Designing a helical binder for MraZ

The site on MraZ, a transcriptional regulator from a Saprospiraceae bacterium, mixes aromatic and methionine side chains with charged ones across strands, loops and helices. This poses a chemical problem: covering a nonpolar patch frees ordered water, but covering a charge is costly unless the binder supplies a partner for it.

The target sequence is: MQLLYGEYECSVDDKGRLKLPSALLRNVGGNPPYKFFVNRGFEKCLMLYPEKVWEKIVDKVNGLNSFVTEERNFIRYFFRGLRDVATDSAERILLPKPLLEFAGIQKEVVLFGYMDRVEIWDKAAYYEWADEVPAHFAAMSDRLLGNKTISGNSAEM

The starting design, a 93-residue minibinder with three helices, is: MYELLSEEEKEALEEFIKKLAKVLFKFIEELKKNKFNKEELDKLLKEFYKELARVRYEFRKKNPGLNNIYFLIAADELMRDQFREFNKIIRKQ

Folding the sequences together gives this model.
Amino acid sequence: MQLLYGEYECSVDDKGRLKLPSALLRNVGGNPPYKFFVNRGFEKCLMLYPEKVWEKIVDKVNGLNSFVTEERNFIRYFFRGLRDVATDSAERILLPKPLLEFAGIQKEVVLFGYMDRVEIWDKAAYYEWADEVPAHFAAMSDRLLGNKTISGNSAEM
Amino acid sequence: MYELLSEEEKEALEEFIKKLAKVLFKFIEELKKNKFNKEELDKLLKEFYKELARVRYEFRKKNPGLNNIYFLIAADELMRDQFREFNKIIRKQ
Repeated sequence: MQLLYGEYECSVDDKGRLKLPSALLRNVGGNPPYKFFVNRGFEKCLMLYPEKVWEKIVDKVNGLNSFVTEERNFIRYFFRGLRDVATDSAERILLPKPLLEFAGIQKEVVLFGYMDRVEIWDKAAYYEWADEVPAHFAAMSDRLLGNKTISGNSAEM
Repeated sequence: MYELLSEEEKEALEEFIKKLAKVLFKFIEELKKNKFNKEELDKLLKEFYKELARVRYEFRKKNPGLNNIYFLIAADELMRDQFREFNKIIRKQ
């Protein structure tokens, strides 16, 4: 499997089917049907994991102690709403309605690939989120990109 | 998630984000130096992702004992932020 990367504007049809970009499927690799797990993201989006990536994540989550309340709550959240999906002959996956509702997805989406997984966002929500600057990133960027080249040293992390 | 980390884990993540930011800075400077067509921008984006993947790989090798799920999720979120920022800059080209 190669890196999953880029932003792709797509749409979900009336039945909840999403055609995956062929460029992403080539990077997932293997042979059709391509198998994935889909779940809630940590924001109002969906997370799409190639099957082999999901297996590795489950191994790490299974190391948590379900008798510790905090770890049990994480496990419940992590697996709630999880579905396995596979591509059909038209390279589409069926997104469950409860997940579409969670993510506020009606029709237009953006697929945001990074490393070994893909996020599925309502298009408007994606660009609103993507145009924000995380506070720690801005502070770290100032330290690395040149507050030291400006006399008067004003920004620190 | 971040508040659930040990001080050792937080220090490791701080070093990680510094290295990620250096890669982002390098690629922003490449964009300033040159004018890229669509094909060249796609190639640059791919190279950016490969460099970040290398930084993550080295980070994991340096910190093999730091593998609790909260730490790993926090590291992935730092990676995600870099891709988000670079994609934003690419869109404005």

All structures and binding changes here are computed by a model, and none is measured. Each round makes one replacement in the binder and compares the result with the working design, the best so far.

Round 1. R56Q, in helix 2, is expected to hurt binding. Binder Arg56 has no lasting contact with the target, whereas the shorter, neutral glutamine rests against target Met115. New contacts also appear elsewhere, so the contacts do not explain the decline. Arg56 stays.

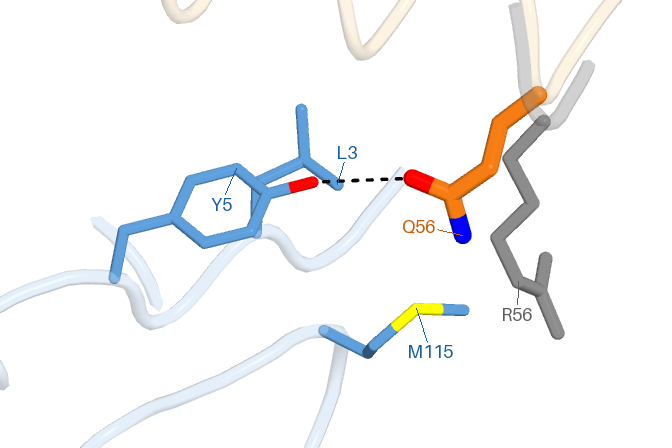
R56Q near target Leu3, Tyr5 and Met115, with the old side chain gray, the new one orange and target residues blue. These views use one predicted model apiece and draw its polar contacts as dashes; a bond that most other predictions lack is treated as absent in the text.

Round 2. With D76W, in helix 3, the design is less likely to bind, by the model. Binder Asp76 forms a salt bridge with target Arg117. Tryptophan is bulky and uncharged, so it cannot keep that pairing, a plausible cause of the decline. The variant's placement is too uncertain to interpret, and Asp76 is retained.

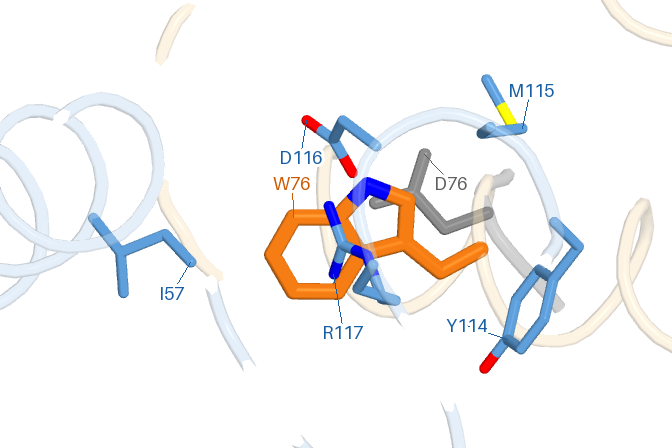
D76W with target Tyr114, Met115, Asp116 and Arg117.

Round 3. Y70F, in helix 3, improves predicted binding. Binder Tyr70 lies against target Phe74; phenylalanine keeps that contact and also meets target Glu71. The two side chains differ only by a hydroxyl, which suggests that the ring does the useful work and settles more easily without a polar group to accommodate. Y70F enters the working design.

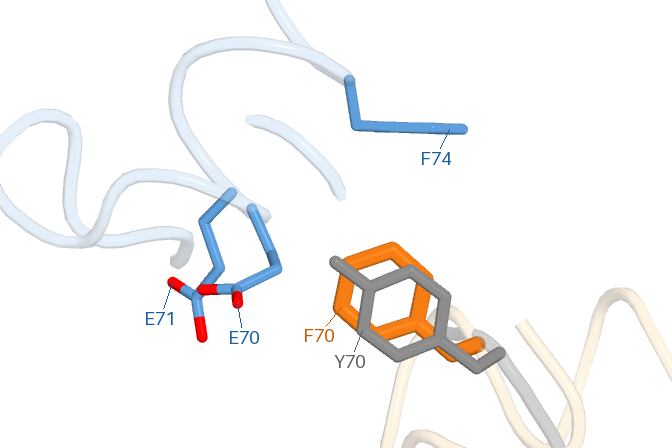
Y70F with target Glu70, Glu71 and Phe74.

Round 4. Predicted binding is reduced by E77V, in helix 3. Binder Glu77 only grazes target Phe42, and valine finds no consistent partner. So faint a contact explains little, although valine, branched close to the backbone, generally suits a helix less well than glutamate. Glu77 is kept.

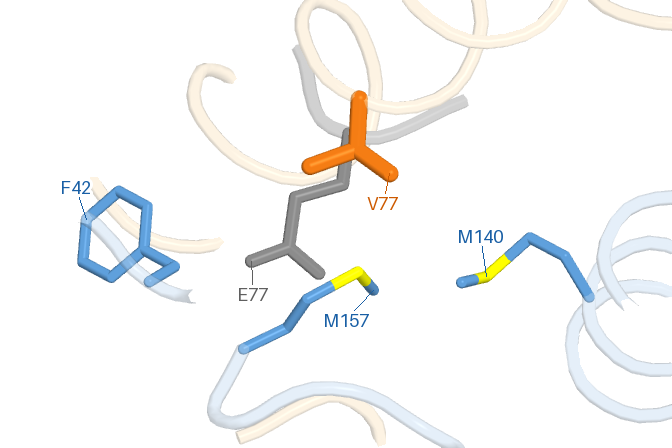
E77V with target Phe42, Met140 and Met157.

Round 5. R80Q, in helix 3, makes the design far less likely to bind, by the model. Binder Arg80 forms salt bridges with target Glu43 and Glu119 and lies against target Phe112, Tyr114 and Trp129. Arginine suits such a setting, offering a long stem and flat tip to the rings and a positive charge to the acids. Glutamine lacks both the reach and the charge, which probably accounts for the loss, though the model cannot place this variant reliably. Arg80 remains.

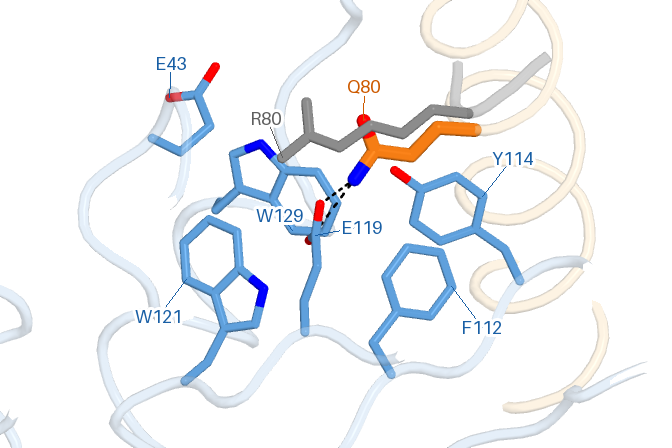
R80Q with target Glu43, Phe112, Tyr114, Glu119 and Trp129.

Round 6. I17Y, in helix 1, is expected to help. Binder Ile17 touches target Met140, while the larger tyrosine spans both Met140 and Phe137. Nearby, binder Glu14 gains contact with that methionine, as binder Ala21 and Phe25 lose their contacts with the same target helix. A broad ring seems to cover this nonpolar surface better than isoleucine does. The working design now carries Y70F and I17Y.

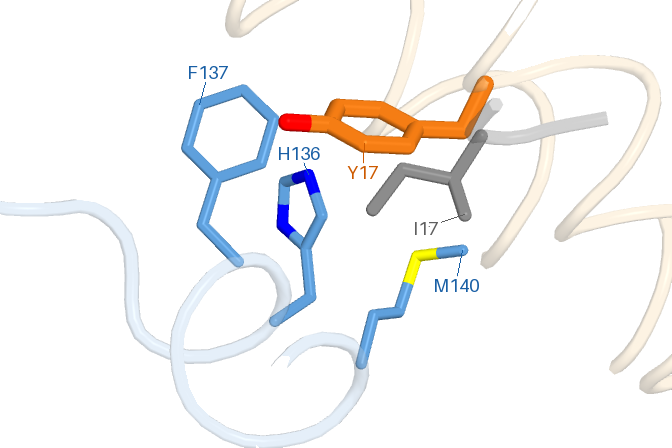
I17Y with target His136, Phe137 and Met140.

Round 7. L78M, in helix 3, leaves predicted binding essentially unchanged. Binder Leu78 sits against target His136, and methionine leans on target Met140 instead. One nonpolar side chain apparently substitutes for another, trading contacts of similar value. The working design keeps Leu78.

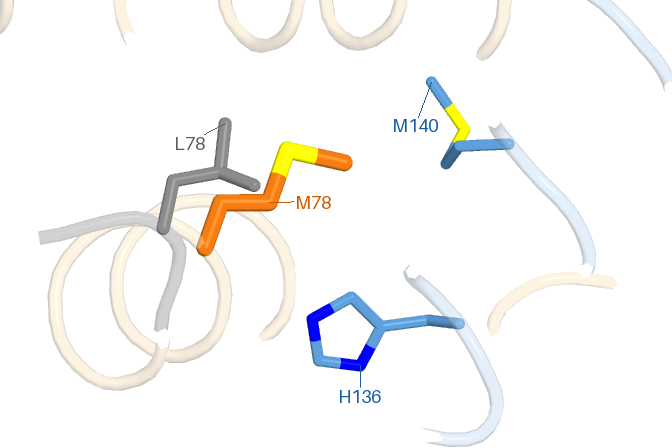
L78M with target His136 and Met140.

Round 8. Predicted binding is sharply reduced by R91Q, near the end of helix 3. In the starting complex, binder Arg91 bridges the charges of target Glu7 and Asp131 and rests on target Tyr127. A shorter, neutral side chain presumably leaves those acids without their partner. The variant has no dependable docked structure, so its own contacts are unknown. Arg91 stays.

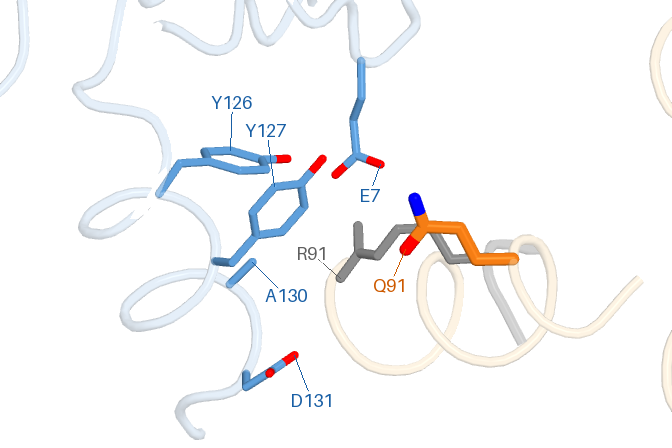
R91Q laid onto the earlier design's pose, with target Glu7, Tyr127 and Asp131.

Round 9. With F83L, in helix 3, the design is about as likely to bind as before, by the model. Binder Phe83 nestles among target Tyr5, Phe112, Tyr114 and Met115. Leucine keeps all of these except Tyr5, which gains a hydrogen bond from binder Asp42 amid other small rearrangements. The position seems to need nonpolar bulk more than a ring as such. F83L is not adopted.

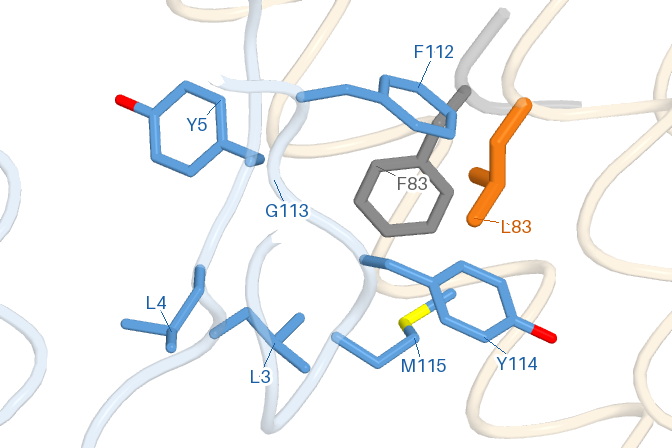
F83L with target Tyr5, Phe112, Tyr114 and Met115.

Round 10. K10R, in helix 1, has no appreciable effect on predicted binding. Neither lysine nor arginine engages the target consistently, and the charge is preserved, so the interface has little reason to respond. Binder Lys10 is left in place.

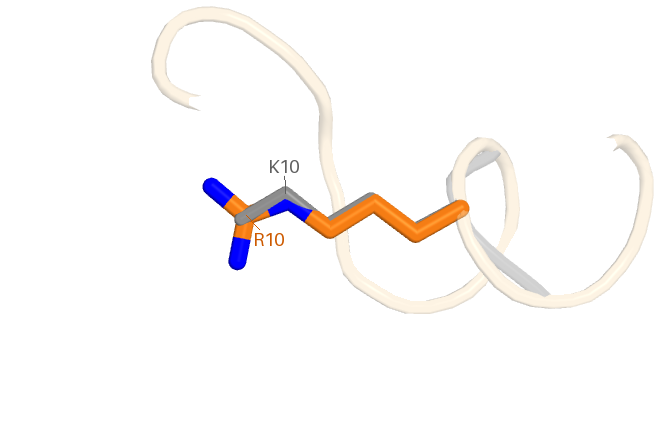
K10R, with no target residue near enough to be drawn.

Round 11. K88M, in helix 3, is expected to hurt. Binder Lys88 donates a hydrogen bond to the backbone of target Ala130. Methionine touches target Asp131 but has no donor in its side chain, and some contacts elsewhere fall away. A charged donor probably suits this polar edge better than a nonpolar chain, and Lys88 is retained.

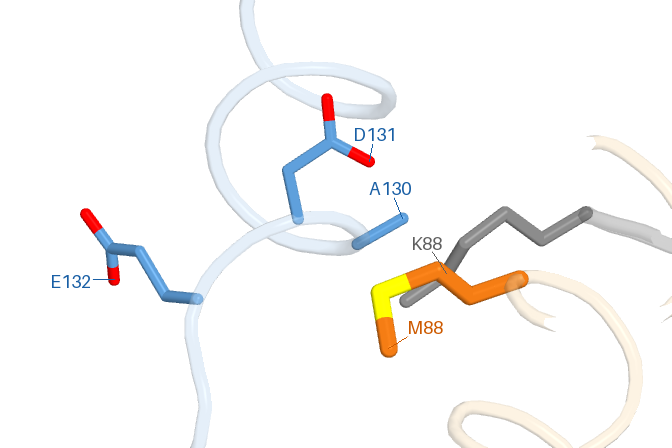
K88M with target Ala130, Asp131 and Glu132.

Round 12. After F70Q, in helix 3, the design is much less likely to bind, by the model. Binder Phe70 in the working design lies across target Glu70, Glu71 and Phe74, whereas glutamine holds on to none of them. Together with round 3, this suggests a preference for a nonpolar ring: phenylalanine does best, tyrosine less well and a flexible amide poorly. Phe70 stays.

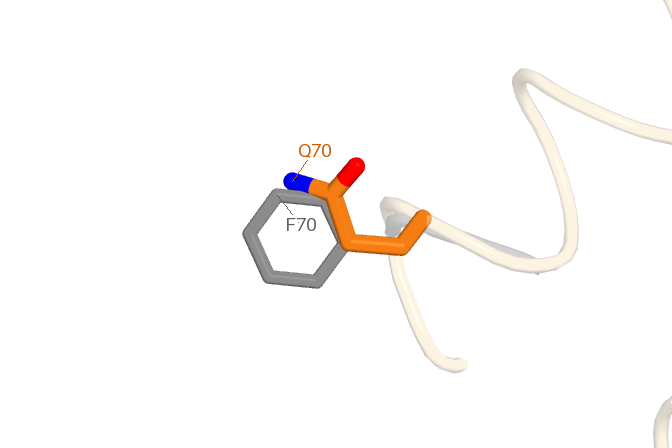
F70Q, with the old binder laid onto the new pose and no target residue within drawing range.

Round 13. R84M, in helix 3, greatly reduces predicted binding. Binder Arg84 hydrogen-bonds to the backbone of target Trp129 and Glu132 while lying along target Trp129, Ala130 and Pro134. Methionine finds nonpolar partners, including target Phe112 and Tyr126, but cannot make those bonds. The binder shifts on the target, and its Glu14 loses a salt bridge to target Arg143. The backbone bonds may therefore help fix the position of the whole binder. Arg84 is kept.

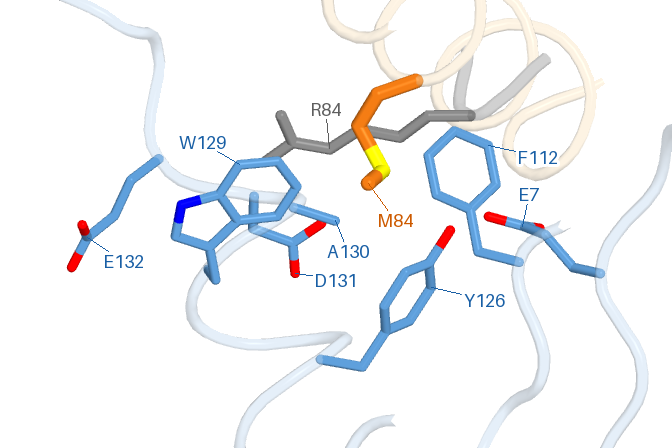
R84M with target Phe112, Tyr126, Trp129, Ala130 and Glu132.

Round 14. By the model, N87Y, in helix 3, makes the design less likely to bind. Binder Asn87 touches target Glu7. Tyrosine keeps that contact, reaches target Phe112 and hydrogen-bonds to the backbone of target Gly6 and Gly113, while binder Phe83 loses touch with target Tyr5. The ring may crowd its neighbor, but the contacts give no clear explanation; a richer set of them need not mean a better design. Asn87 remains.

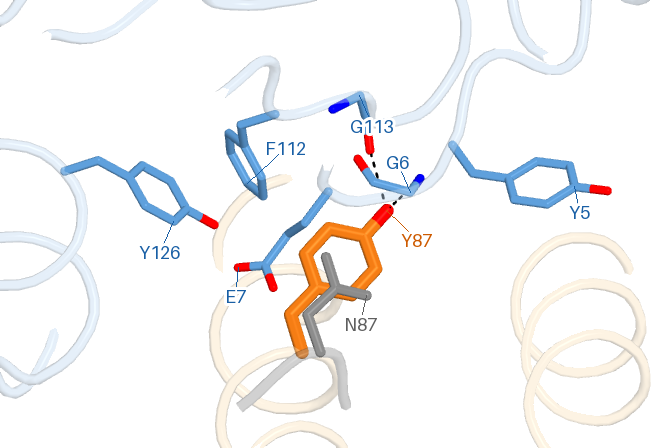
N87Y with target Gly6, Glu7, Phe112 and Gly113.

Round 15. Predicted binding is improved by Y49L, in helix 2. Binder Tyr49 touches target Leu3 and Tyr5, and leucine retains only Tyr5. Elsewhere, binder Glu77 now meets target His136, and binder Arg80 lies against target Glu119. The smaller side chain may let helix 3 seat better, though this is an indirect inference. Y49L joins Y70F and I17Y in the working design.

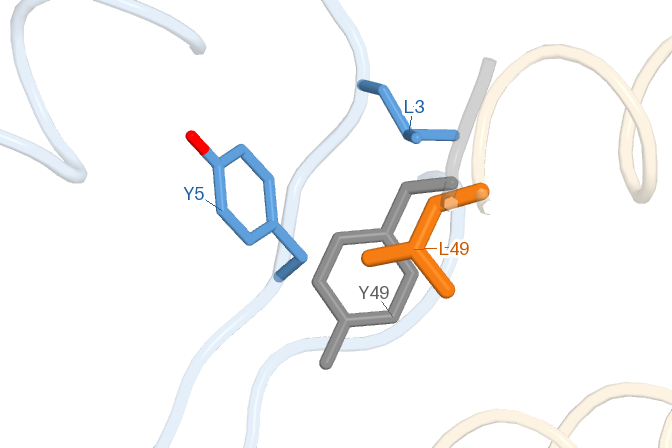
Y49L with target Leu3 and Tyr5.

Round 16. K50I, in helix 2, leaves predicted binding about the same. Binder Lys50 and the isoleucine replacing it both merely brush target Leu3, so the added nonpolar character probably has too little surface to act on. Lys50 is retained.

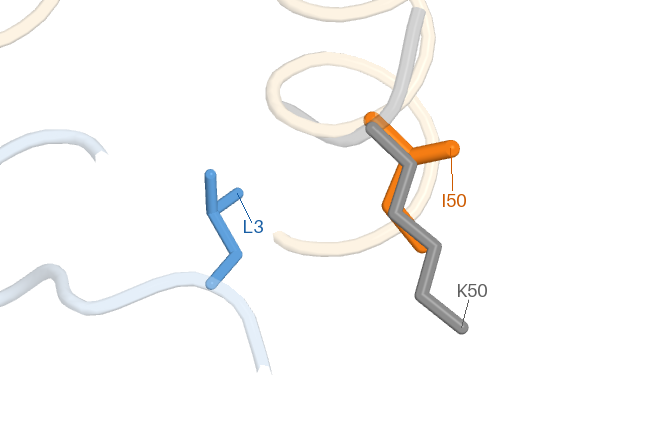
K50I with target Leu3.

The best design overall is the one from round 15, carrying I17Y, Y49L and Y70F. By the model it is far more likely to bind than the starting design, and its interface is predicted with confidence.

Its sequence is: MYELLSEEEKEALEEFYKKLAKVLFKFIEELKKNKFNKEELDKLLKEFLKELARVRYEFRKKNPGLNNIFFLIAADELMRDQFREFNKIIRKQ

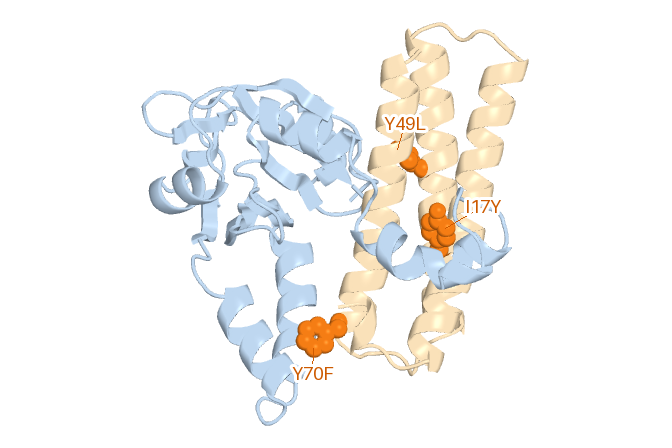
The final complex, with the target pale blue, the binder pale orange and the side chains that differ from the start as orange spheres.

What does this target want from a binder? The predictions favor an interface carried by helix 3, with arginine at three binder positions: 80, among target Glu43, Glu119 and the neighboring rings; 84, bonded to the target backbone around Trp129; and 91, paired with target Glu7. They also favor binder Asp76 opposite target Arg117, and lysine over methionine at binder position 88.

For nonpolar contacts, the predictions prefer binder Phe70 against target Phe74, binder Tyr17 over target Phe137 and Met140, and a modestly sized binder Leu49 beside target Tyr5. Binder positions 78 and 83 tolerate the nonpolar alternatives tried, and positions 10 and 50 seem to matter little.

The predictions argue against neutralizing the three arginines, putting an amide at binder position 70, or introducing large rings at 76 and 87. They also disfavor Gln56 and Val77 in the binder, for less evident reasons.